Client: The site I'd like a binder for is a helical surface crowded with acidic side chains, with a few nonpolar ones set among them. How can one interface satisfy both?

Consultant: It has to answer negative charge with positive charge or hydrogen bonds, and still offer nonpolar surface where the target is greasy. Burying a carboxylate without a partner is costly, yet charge alone gives the nonpolar residues nothing. Which sequences are we discussing?

Client: The target is a DUF1858 domain-containing protein from Mesoaciditogaceae, and the binder is a nanobody. I number both sequentially along the chains shown.

Target sequence: MKKIDPIDENTTIKEILDKDPSLQSELLKLGFNTCCAKMQTIKNFAQEKQIDVRKAMEVLNTKIEEINEVNEILEEGM

Starting binder sequence: QVQLQESGGGLVQPGGSLRLSCAASGTIVSKSLMGWYRQAPGKERELVASILTTGRTMYAESVEGRFTISRDNVKNTLYLQMNSLKPEDTAMYYCRDISTKSWGQGTQVTVSS

Predicted complex (target, then binder):
Amino acid sequence: MKKIDPIDENTTIKEILDKDPSLQSELLKLGFNTCCAKMQTIKNFAQEKQIDVRKAMEVLNTKIEEINEVNEILEEGM
Amino acid sequence: QVQLQESGGGLVQPGGSLRLSCAASGTIVSKSLMGWYRQAPGKERELVASILTTGRTMYAESVEGRFTISRDNVKNTLYLQMNSLKPEDTAMYYCRDISTKSWGQGTQVTVSS
């Protein structure tokens, strides 16, 4: 499995969704729309919906790190 | 240079408990993806438990609810608490720093009546 790069504030919702299927549920929990505004950056969407973008990026990047570590465990032959 | 030294293995009766330790040097346990593996005679080495850099833990189905992985950042040491031991838990247990692909020498756990 290829390592997933962390996001920044200019990453679009579509780019986040393309990284891993489990990120959709994290986005929904944080208040992001995964249906109709995929080309918006996380920063622009968060500003429009009054979501704390710094907290959201921290949550998402922590999940990305966990995904990468789980995949590394699986490549070790579990 | 990463060095991992396991200890705490031994002979125990079924239903007993053991606590394995893995003292690490040349790496920081809390900043590495760490795991415990085991290998029974004639079998492939298998992952038993892991602790992610975030602190999340994962367990093989065969040990979940009985084994607990943990770490002590002050002592730079990884632990495996093994409860309710069964004869099928008999194996050589290895500490691994998965991030650096480093192995310890192993400690034998034997569960026998």
């Amino acid at each position: 499995m290829k390592k997933i790069d962390p996001i920044d504030e200019n990453t679009t919702i579509k780019e986040i969704l393309d990284k891993d299927p489990s990120l959709q549920s994290e986005l929904l929990k944080l208040g992001f729309n995964t249906c109709c505004a995929k080309m918006q950056t996380i920063k622009n969407f968060a500003q429009e919906k009054q979501i704390d973008v710094r907290k959201a990026m921290e949550v998402l990047n922590t999940k990305i790190e966990e995904i990468n570590e789980v995949n590394e465990i699986l490549e070790e032959g579990m | 240079q990463v060095q991992l030294q396991e200890s705490g293995g031994g002979l125990v009766q079924p239903g007993g408990s053991l606590r394995l330790s893995c003292a690490a040097s040349g790496t920081i346990v809390s900043k590495s993806l760490m795991g415990w593996y085991r290998q029974a005679p004639g079998k492939e080495r298998e992952l038993v438990a892991s602790i992610l850099t975030t602190g999340r833990t994962m367990y093989a189905e065969s040990v979940e609810g009985r084994f607990t992985i943990s770490r002590d950042n002050v002592k730079n040491t990884l632990y495996l608490q093994m409860n309710s031991l069964k004869p099928e838990d008999t194996a050589m247990y290895y500490c691994r720093d998965i991030s650096t692909k480093s192995w310890g020498q192993g400690t034998q756990v034997t569960v026998s009546s």

Consultant: The structures are modelled, and every effect on binding mentioned here comes from a computed interface score, not from an experiment. The target offers Thr62, Glu65, Glu66, Glu69, Val70, Glu72, Ile73 and Glu76 on its helices, plus Met78 in a loop. In the starting model, binder Leu33 in CDR1 lies against Glu69, Glu72 and Ile73. In CDR2, Leu52 covers Glu66 and Glu69, Thr53 hydrogen-bonds to Glu65 and Glu69, Thr54 and Arg56 engage Glu66, and Met58 meets Val70. In CDR3, Ile98 rests on Glu72, while Arg96 and Lys101 form salt bridges with Glu76. Framework Leu47 touches Met78. This is the first template.

Client: Is the Leu33Tyr+Ser50Met variant worth pursuing for binding?

Consultant: No, it is predicted to bind far worse, so the template stands. Leu33 had packed against target Glu69, Glu72 and Ile73, while Ser50 in CDR2 only grazed Ile73. The variant's model is too uncertain to supply new contacts. Possibly tyrosine's polar hydroxyl suits the Leu33 site poorly and methionine is too large for the serine's place, but the pair can't be separated.

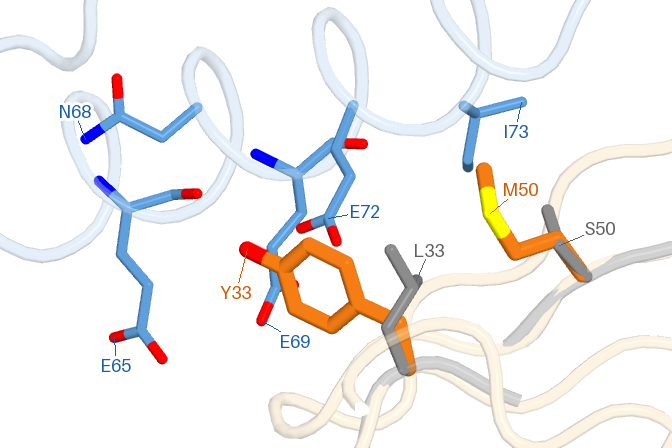
Leu33Tyr and Ser50Met laid onto the earlier design's pose, with the old side chains gray, the new ones orange, and target Glu65, Asn68, Glu69, Glu72 and Ile73 blue. In every panel, a dashed line is a polar contact in that particular model; the discussion ignores those that don't recur across predictions.

Client: Does Leu33Met+Ile98Val+Ser99Leu enhance binding to the target?

Consultant: No, the prediction is reduced binding, and the template is kept. Before the change, Leu33 made the contacts just described, Ile98 rested on target Glu72, and neighbouring Ser99 hardly reached that glutamate. No reliable new arrangement emerges. One plausible factor is that Leu99 brings a nonpolar side chain towards an acidic residue without answering its charge.

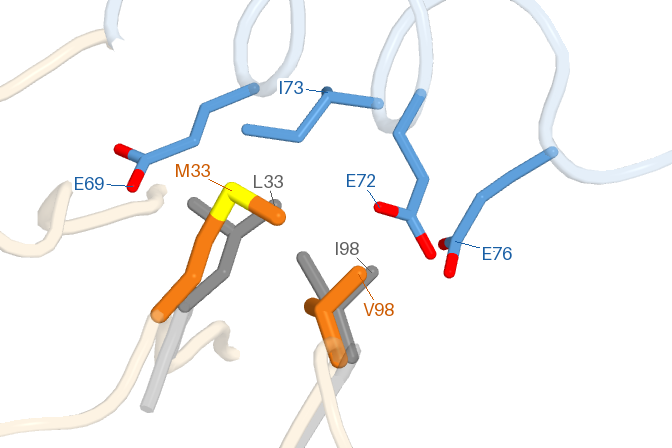
Leu33Met and Ile98Val near target Glu69, Glu72, Ile73 and Glu76.

Client: Following Arg96Lys, how does the binder compare with the template?

Consultant: It is expected to bind comparably, so the template doesn't change. Arg96 in CDR3 forms a salt bridge with target Glu76, and Lys96 forms one too. The likely reason for the flat result is that the positive charge is preserved.

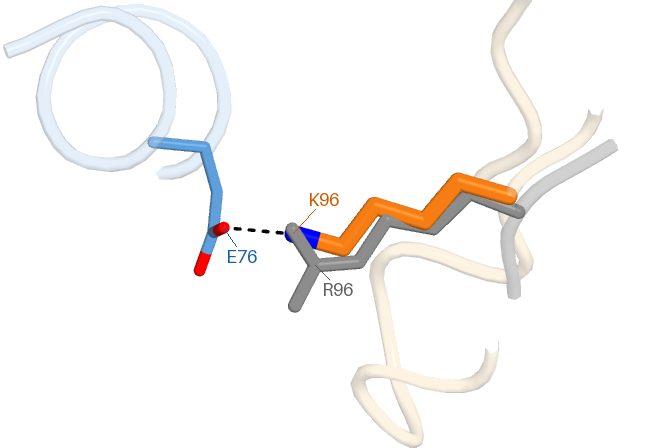
Arg96Lys facing target Glu76.

Client: Is Leu52Arg+Ile98Leu worth pursuing? Arginine would at least face plenty of acid.

Consultant: No, the computed binding is far worse, and both replacements are dropped. Leu52 had packed on target Glu66 and Glu69, and Ile98 on Glu72. The new contacts can't be read with confidence. Perhaps a charged side chain can't stand in for the nonpolar surface of Leu52, even beside glutamates, though Ile98Leu may share the blame.

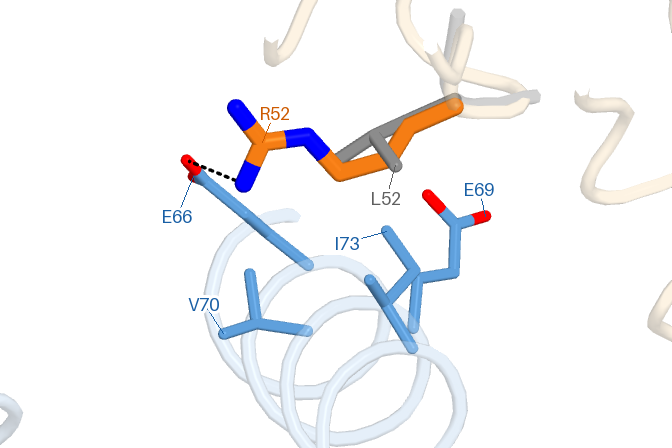
Leu52Arg beside target Glu66, Glu69, Val70 and Ile73.

Client: Does Lys101Arg enhance binding?

Consultant: No, predicted binding is essentially unaltered, and the template remains. Lys101, in CDR3, had a salt bridge with target Glu76; Arg101 keeps the charge but holds no lasting contact in the model. Losing that bridge without a penalty suggests it contributed little.

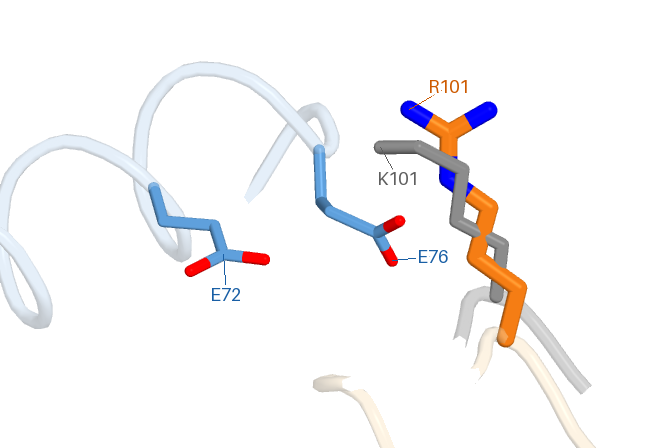
Lys101Arg near target Glu72 and Glu76.

Client: And following Thr54Tyr+Ser99Tyr, how does the binder compare?

Consultant: Its predicted binding is about level with the template, which is retained. Thr54 had hydrogen-bonded to and packed on target Glu66; Tyr54 instead lies against Thr62 and Glu65. Tyr99 gains a hydrogen bond to Glu69 and packs on it, where Ser99 had only brushed Glu72. The new contacts may simply offset the lost one.

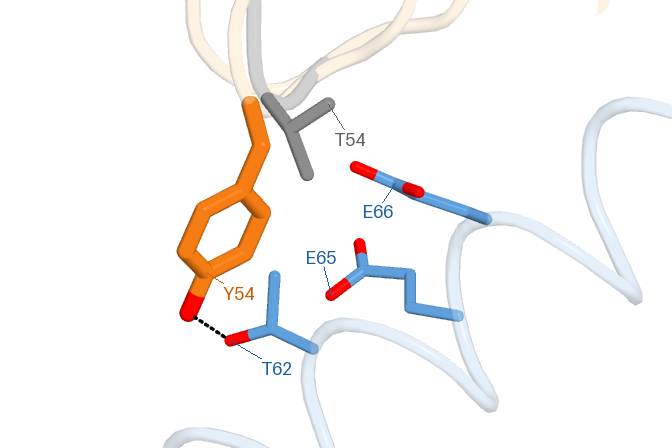
Thr54Tyr near target Thr62, Glu65 and Glu66.

Client: Is the Leu52Gln+Ser99His variant worth pursuing?

Consultant: No, it is predicted to bind worse, and the template is unchanged. Leu52 had covered target Glu66 and Glu69, with Ser99 at the edge of Glu72. The model doesn't settle on replacement contacts. Glutamine's polar amide may be a poor exchange for leucine's nonpolar surface, but histidine's share is unknown.

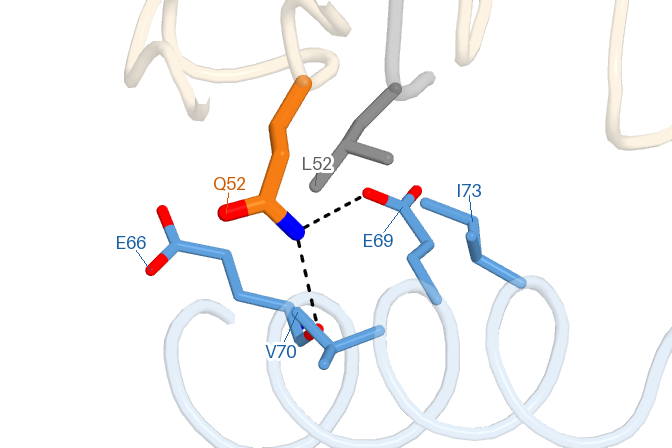
Leu52Gln beside target Glu66, Glu69, Val70 and Ile73.

Client: Does Arg56Ile enhance binding? It gives up a positive charge.

Consultant: No, the prediction is no real change, so Arg56 stays in the template. That CDR2 arginine formed a salt bridge with target Glu66 but also sat near Lys63, a like charge. Ile56 still packs on Glu66, and binder Ser50 and Met58 both gain contact with Ile73. The lost salt bridge may be balanced by relief from Lys63 and the added packing.

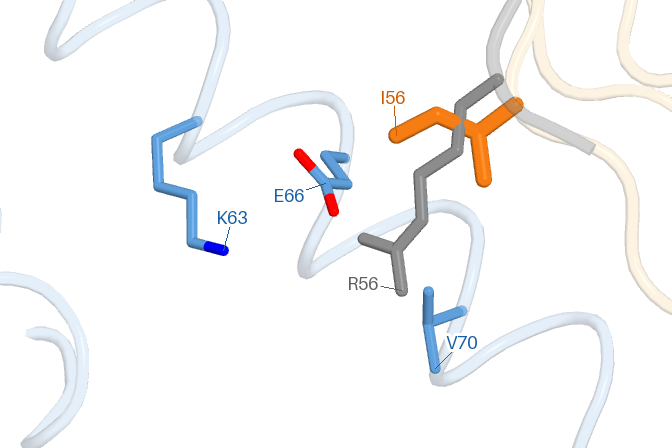
Arg56Ile near target Lys63, Glu66 and Val70.

Client: Following Leu33Phe+Thr54Gly+Arg56Tyr, how does the binder compare with the template?

Consultant: It is modelled as binding comparably, and none of the three is adopted. Phe33 keeps target Glu69 and Ile73 but loses Glu72. Gly54 and Tyr56 hold no steady contact, so both earlier links to Glu66 disappear. Elsewhere, Leu47 and Met58 reach Ile73, and Thr53 packs on Glu65 instead of Glu69. Added nonpolar contact may compensate for the lost polar ones, with no single replacement identifiable as the cause.

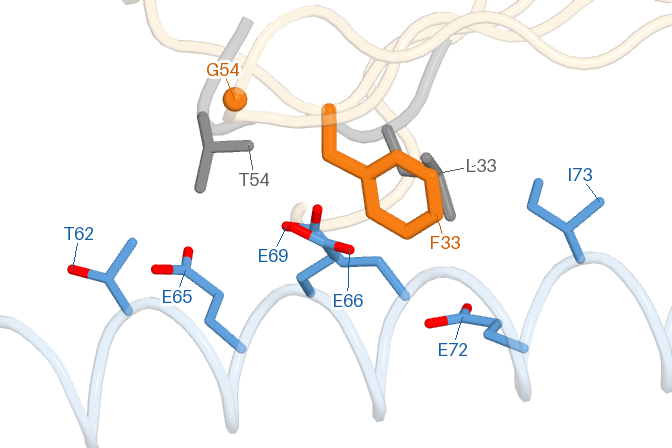
Leu33Phe and Thr54Gly near target Thr62, Glu65, Glu66, Glu69, Glu72 and Ile73.

Client: Is Leu52Tyr, on its own, worth pursuing?

Consultant: No, predicted binding is far worse, and Leu52 is kept. The leucine had packed on target Glu66 and Glu69; no dependable contacts can be assigned to the tyrosine. Because this is a single replacement, the loss belongs to position 52. A large aromatic side chain with a polar hydroxyl is probably too bulky there.

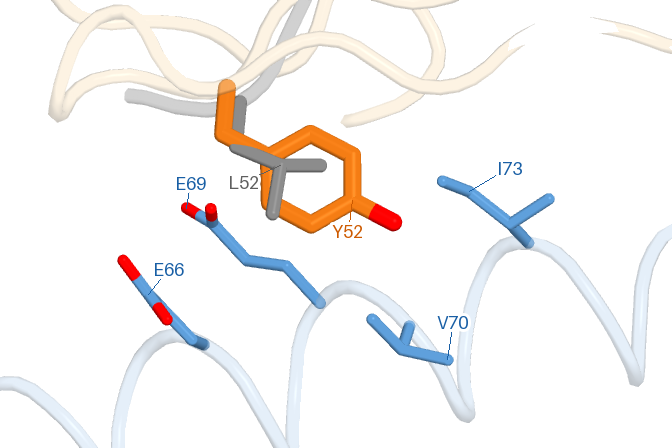
Leu52Tyr laid onto the earlier design's pose beside target Glu66, Glu69, Val70 and Ile73.

Client: Does Leu33Ala+Leu52Val+Ser99Trp enhance binding?

Consultant: No, it is predicted to reduce binding, and the template carries on as before. Leu33 had covered target Glu69, Glu72 and Ile73, Leu52 had covered Glu66 and Glu69, and Ser99 barely met Glu72. The resulting interface is poorly defined. Alanine's loss of nonpolar surface at position 33 is a reasonable suspect, but the trial can't isolate it from the other two.

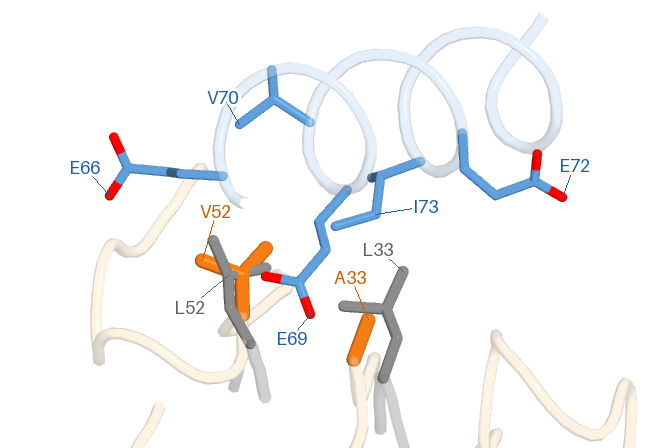
Leu52Val and Leu33Ala near target Glu66, Glu69, Val70, Glu72 and Ile73.

Client: Following Ser99Lys alone, how does the binder compare with the template?

Consultant: It is predicted to bind better, and Lys99 enters the template. Ser99 had made only a marginal contact with target Glu72. Lys99 forms salt bridges with Glu65 and Glu69 and packs on Glu69, while Ser50 now packs on Ile73. Matching a positive charge to two nearby acids is the likely benefit.

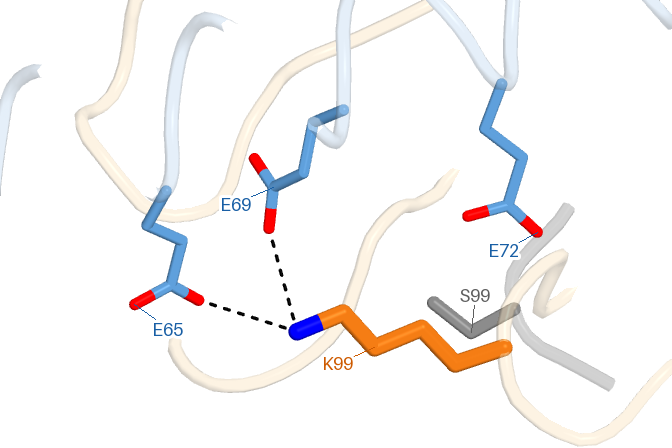
Ser99Lys near target Glu65, Glu69 and Glu72.

Client: With Lys99 in place, is Leu33Phe+Met58Phe worth pursuing?

Consultant: Yes, predicted binding improves again, and both phenylalanines join the template. Phe33 covers the same target residues as Leu33, namely Glu69, Glu72 and Ile73; Phe58 likewise keeps Met58's contacts with Val70 and Ile73. Framework Tyr37 gains packing on Glu76, and Thr53 shifts its packing from Glu69 to Glu65. Lys99 gives up its bridge to Glu65 and its packing on Glu69. The broad nonpolar faces of the two rings may outweigh those losses, but the pair shares the credit.

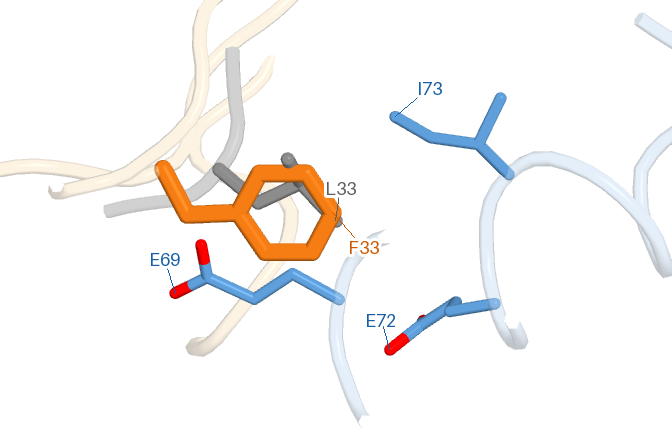
Leu33Phe against target Glu69, Glu72 and Ile73.

Client: Does reversing one of them, Phe33Leu, enhance binding?

Consultant: No, it is predicted to reduce binding greatly, so Phe33 stays. This isolates the ring's value with Phe58 already present. Yet Leu33 touches the same target Glu69, Glu72 and Ile73. Tyr37 loses Glu76, whereas Ile98 gains it; Lys99 regains its bridge to Glu65, and Thr53 moves its packing back to Glu69. These contacts don't explain so large a drop.

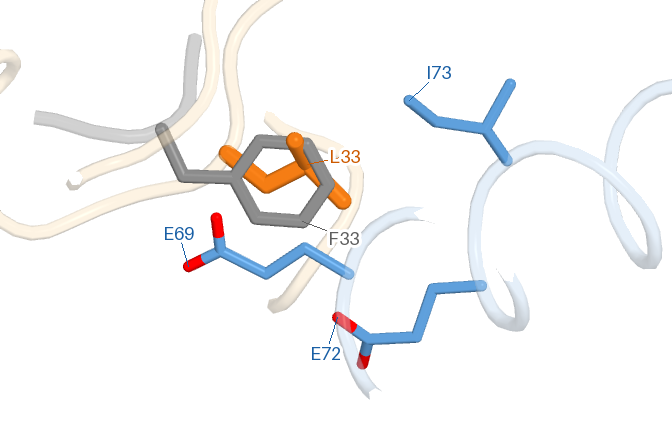
Phe33Leu against target Glu69, Glu72 and Ile73.

Client: Following Ser50Phe+Thr53Tyr+Tyr59Leu, how does the binder compare?

Consultant: It is predicted to bind far worse than the template, which keeps all three original residues. Ser50 had packed on target Ile73. Thr53 had packed on Glu65 and hydrogen-bonded to Glu69 through both side chain and backbone, while Tyr59 just reached Met78. The changed complex has no trustworthy contact pattern. Two bulky aromatics replacing small residues may crowd this part of CDR2, though the three effects are inseparable.

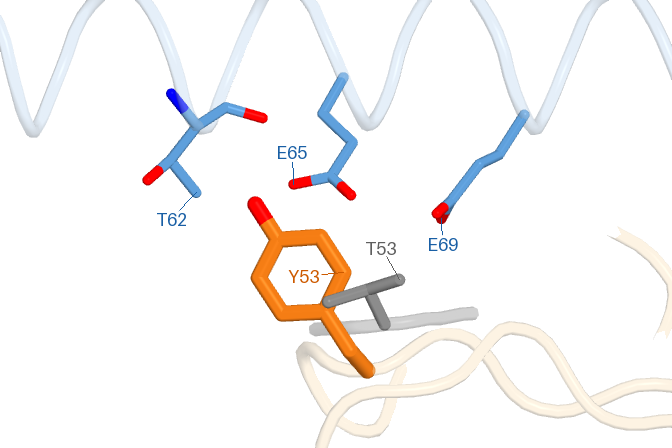
Thr53Tyr laid onto the earlier design's pose near target Thr62, Glu65 and Glu69.

Client: Is the gentler Ser50Thr worth pursuing?

Consultant: Not for binding; the prediction is roughly unchanged, and Ser50 remains in the template. Either residue packs on target Ile73. Threonine is still small and keeps a hydroxyl, which probably explains why it is tolerated.

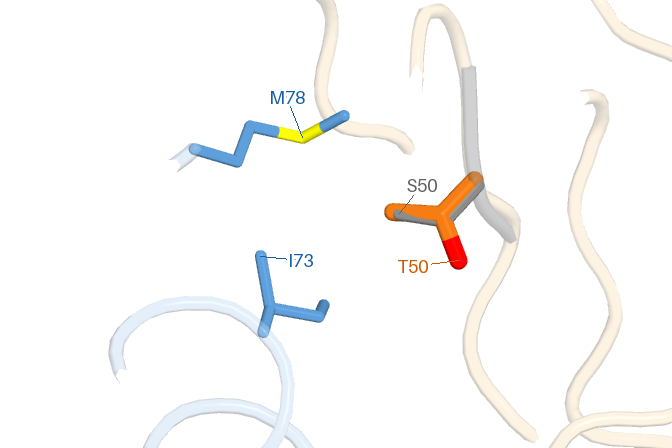
Ser50Thr near target Ile73 and Met78.

Client: Does Thr53Pro+Phe58Trp enhance binding?

Consultant: No, the model predicts a large reduction, and neither replacement is kept. Thr53 had its packing on target Glu65 and its two kinds of hydrogen bond to Glu69; Phe58 had packed on Val70 and Ile73. The new interface can't be resolved with confidence. Proline lacks threonine's hydroxyl, so lost hydrogen bonding is a likely contributor, but tryptophan's added bulk could matter too.

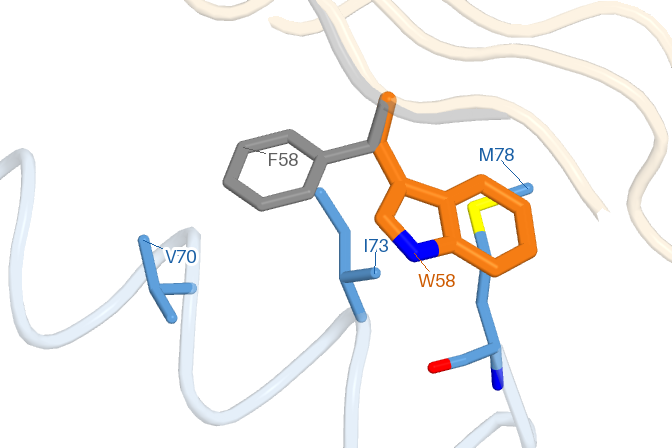
Phe58Trp laid onto the earlier design's pose near target Val70, Ile73 and Met78.

Client: Following Leu52Val+Thr54Ile+Tyr59Lys, how does the binder compare with the template?

Consultant: It is predicted to bind better, and all three replacements are carried forward. Leu52 had by now been packing on target Ile73; Val52 packs on Glu69 instead. Thr54 had only skimmed Thr62 and Glu66, whereas Ile54 packs on Glu66. Lys59, like Tyr59, scarcely meets Met78. Firmer packing by Ile54 may help, but the gain belongs to the trio.

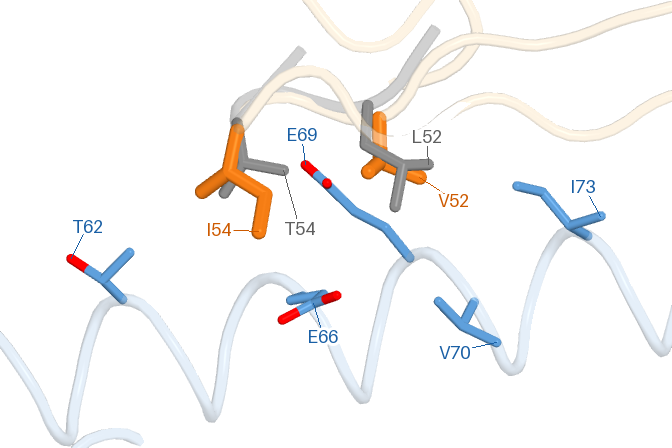
Leu52Val and Thr54Ile near target Thr62, Glu66, Glu69, Val70 and Ile73.

Client: Is Phe33Arg worth pursuing, given the glutamates around that position?

Consultant: No, it is predicted to bind far worse, and Phe33 is retained. The phenylalanine packs on target Glu69, Glu72 and Ile73; the arginine's contacts remain unresolved. Positive charge probably can't replace the ring's nonpolar surface beside Ile73.

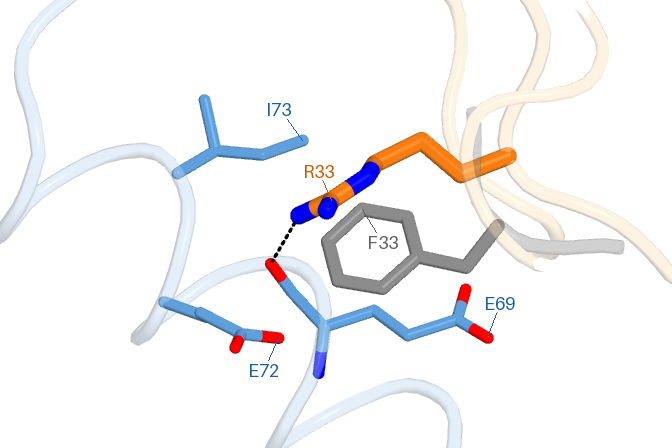
Phe33Arg near target Glu69, Glu72 and Ile73.

Client: Which sequence does that leave as the overall best?

Consultant: The template with Leu33Phe, Leu52Val, Thr54Ile, Met58Phe, Tyr59Lys and Ser99Lys. Its predicted binding is far better than the starting design's, although confidence in the modelled interface is only moderate.

Final binder sequence: QVQLQESGGGLVQPGGSLRLSCAASGTIVSKSFMGWYRQAPGKERELVASIVTIGRTFKAESVEGRFTISRDNVKNTLYLQMNSLKPEDTAMYYCRDIKTKSWGQGTQVTVSS

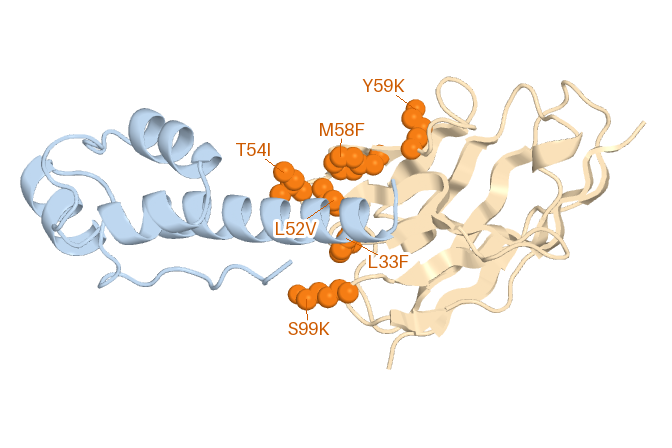
The whole final complex, with the target pale blue, the binder pale orange, and the side chains that differ from the start shown as orange spheres.

Client: What, then, does this target want from a binder?

Consultant: The predictions favor a nonpolar centre with polar and positive groups around it. Phenylalanine at position 33 is the clearest preference: in the later template, leucine and arginine each fail alone. Phe58 complements it over target Val70 and Ile73, though its own contribution was never isolated.

At position 52, a compact aliphatic residue looks safest. Tyrosine fails alone, arginine and glutamine fail in combinations, and valine appears in both a losing and a winning set. Position 50 favors a small residue, serine or threonine. Thr53 is worth keeping for its hydrogen bonds to Glu69, since both sets that replace it fare badly. Position 54 is more tolerant, and isoleucine belongs to the best combination.

For charge, Lys99 helps when introduced alone, but it has no steady contact in the final model, so its lasting role is uncertain. Position 96 accepts either arginine or lysine opposite Glu76. Arg56 pairs with Glu66 in the final model, yet isoleucine was predicted to do about as well in the starting design. Ile98 still covers Glu72, but its replacements were only tried alongside others.

What to avoid is placing charge at position 33 merely because glutamates are nearby, or forcing bulk into position 52. Around positions 50 and 53, large aromatics also look risky, though that evidence comes from combined replacements.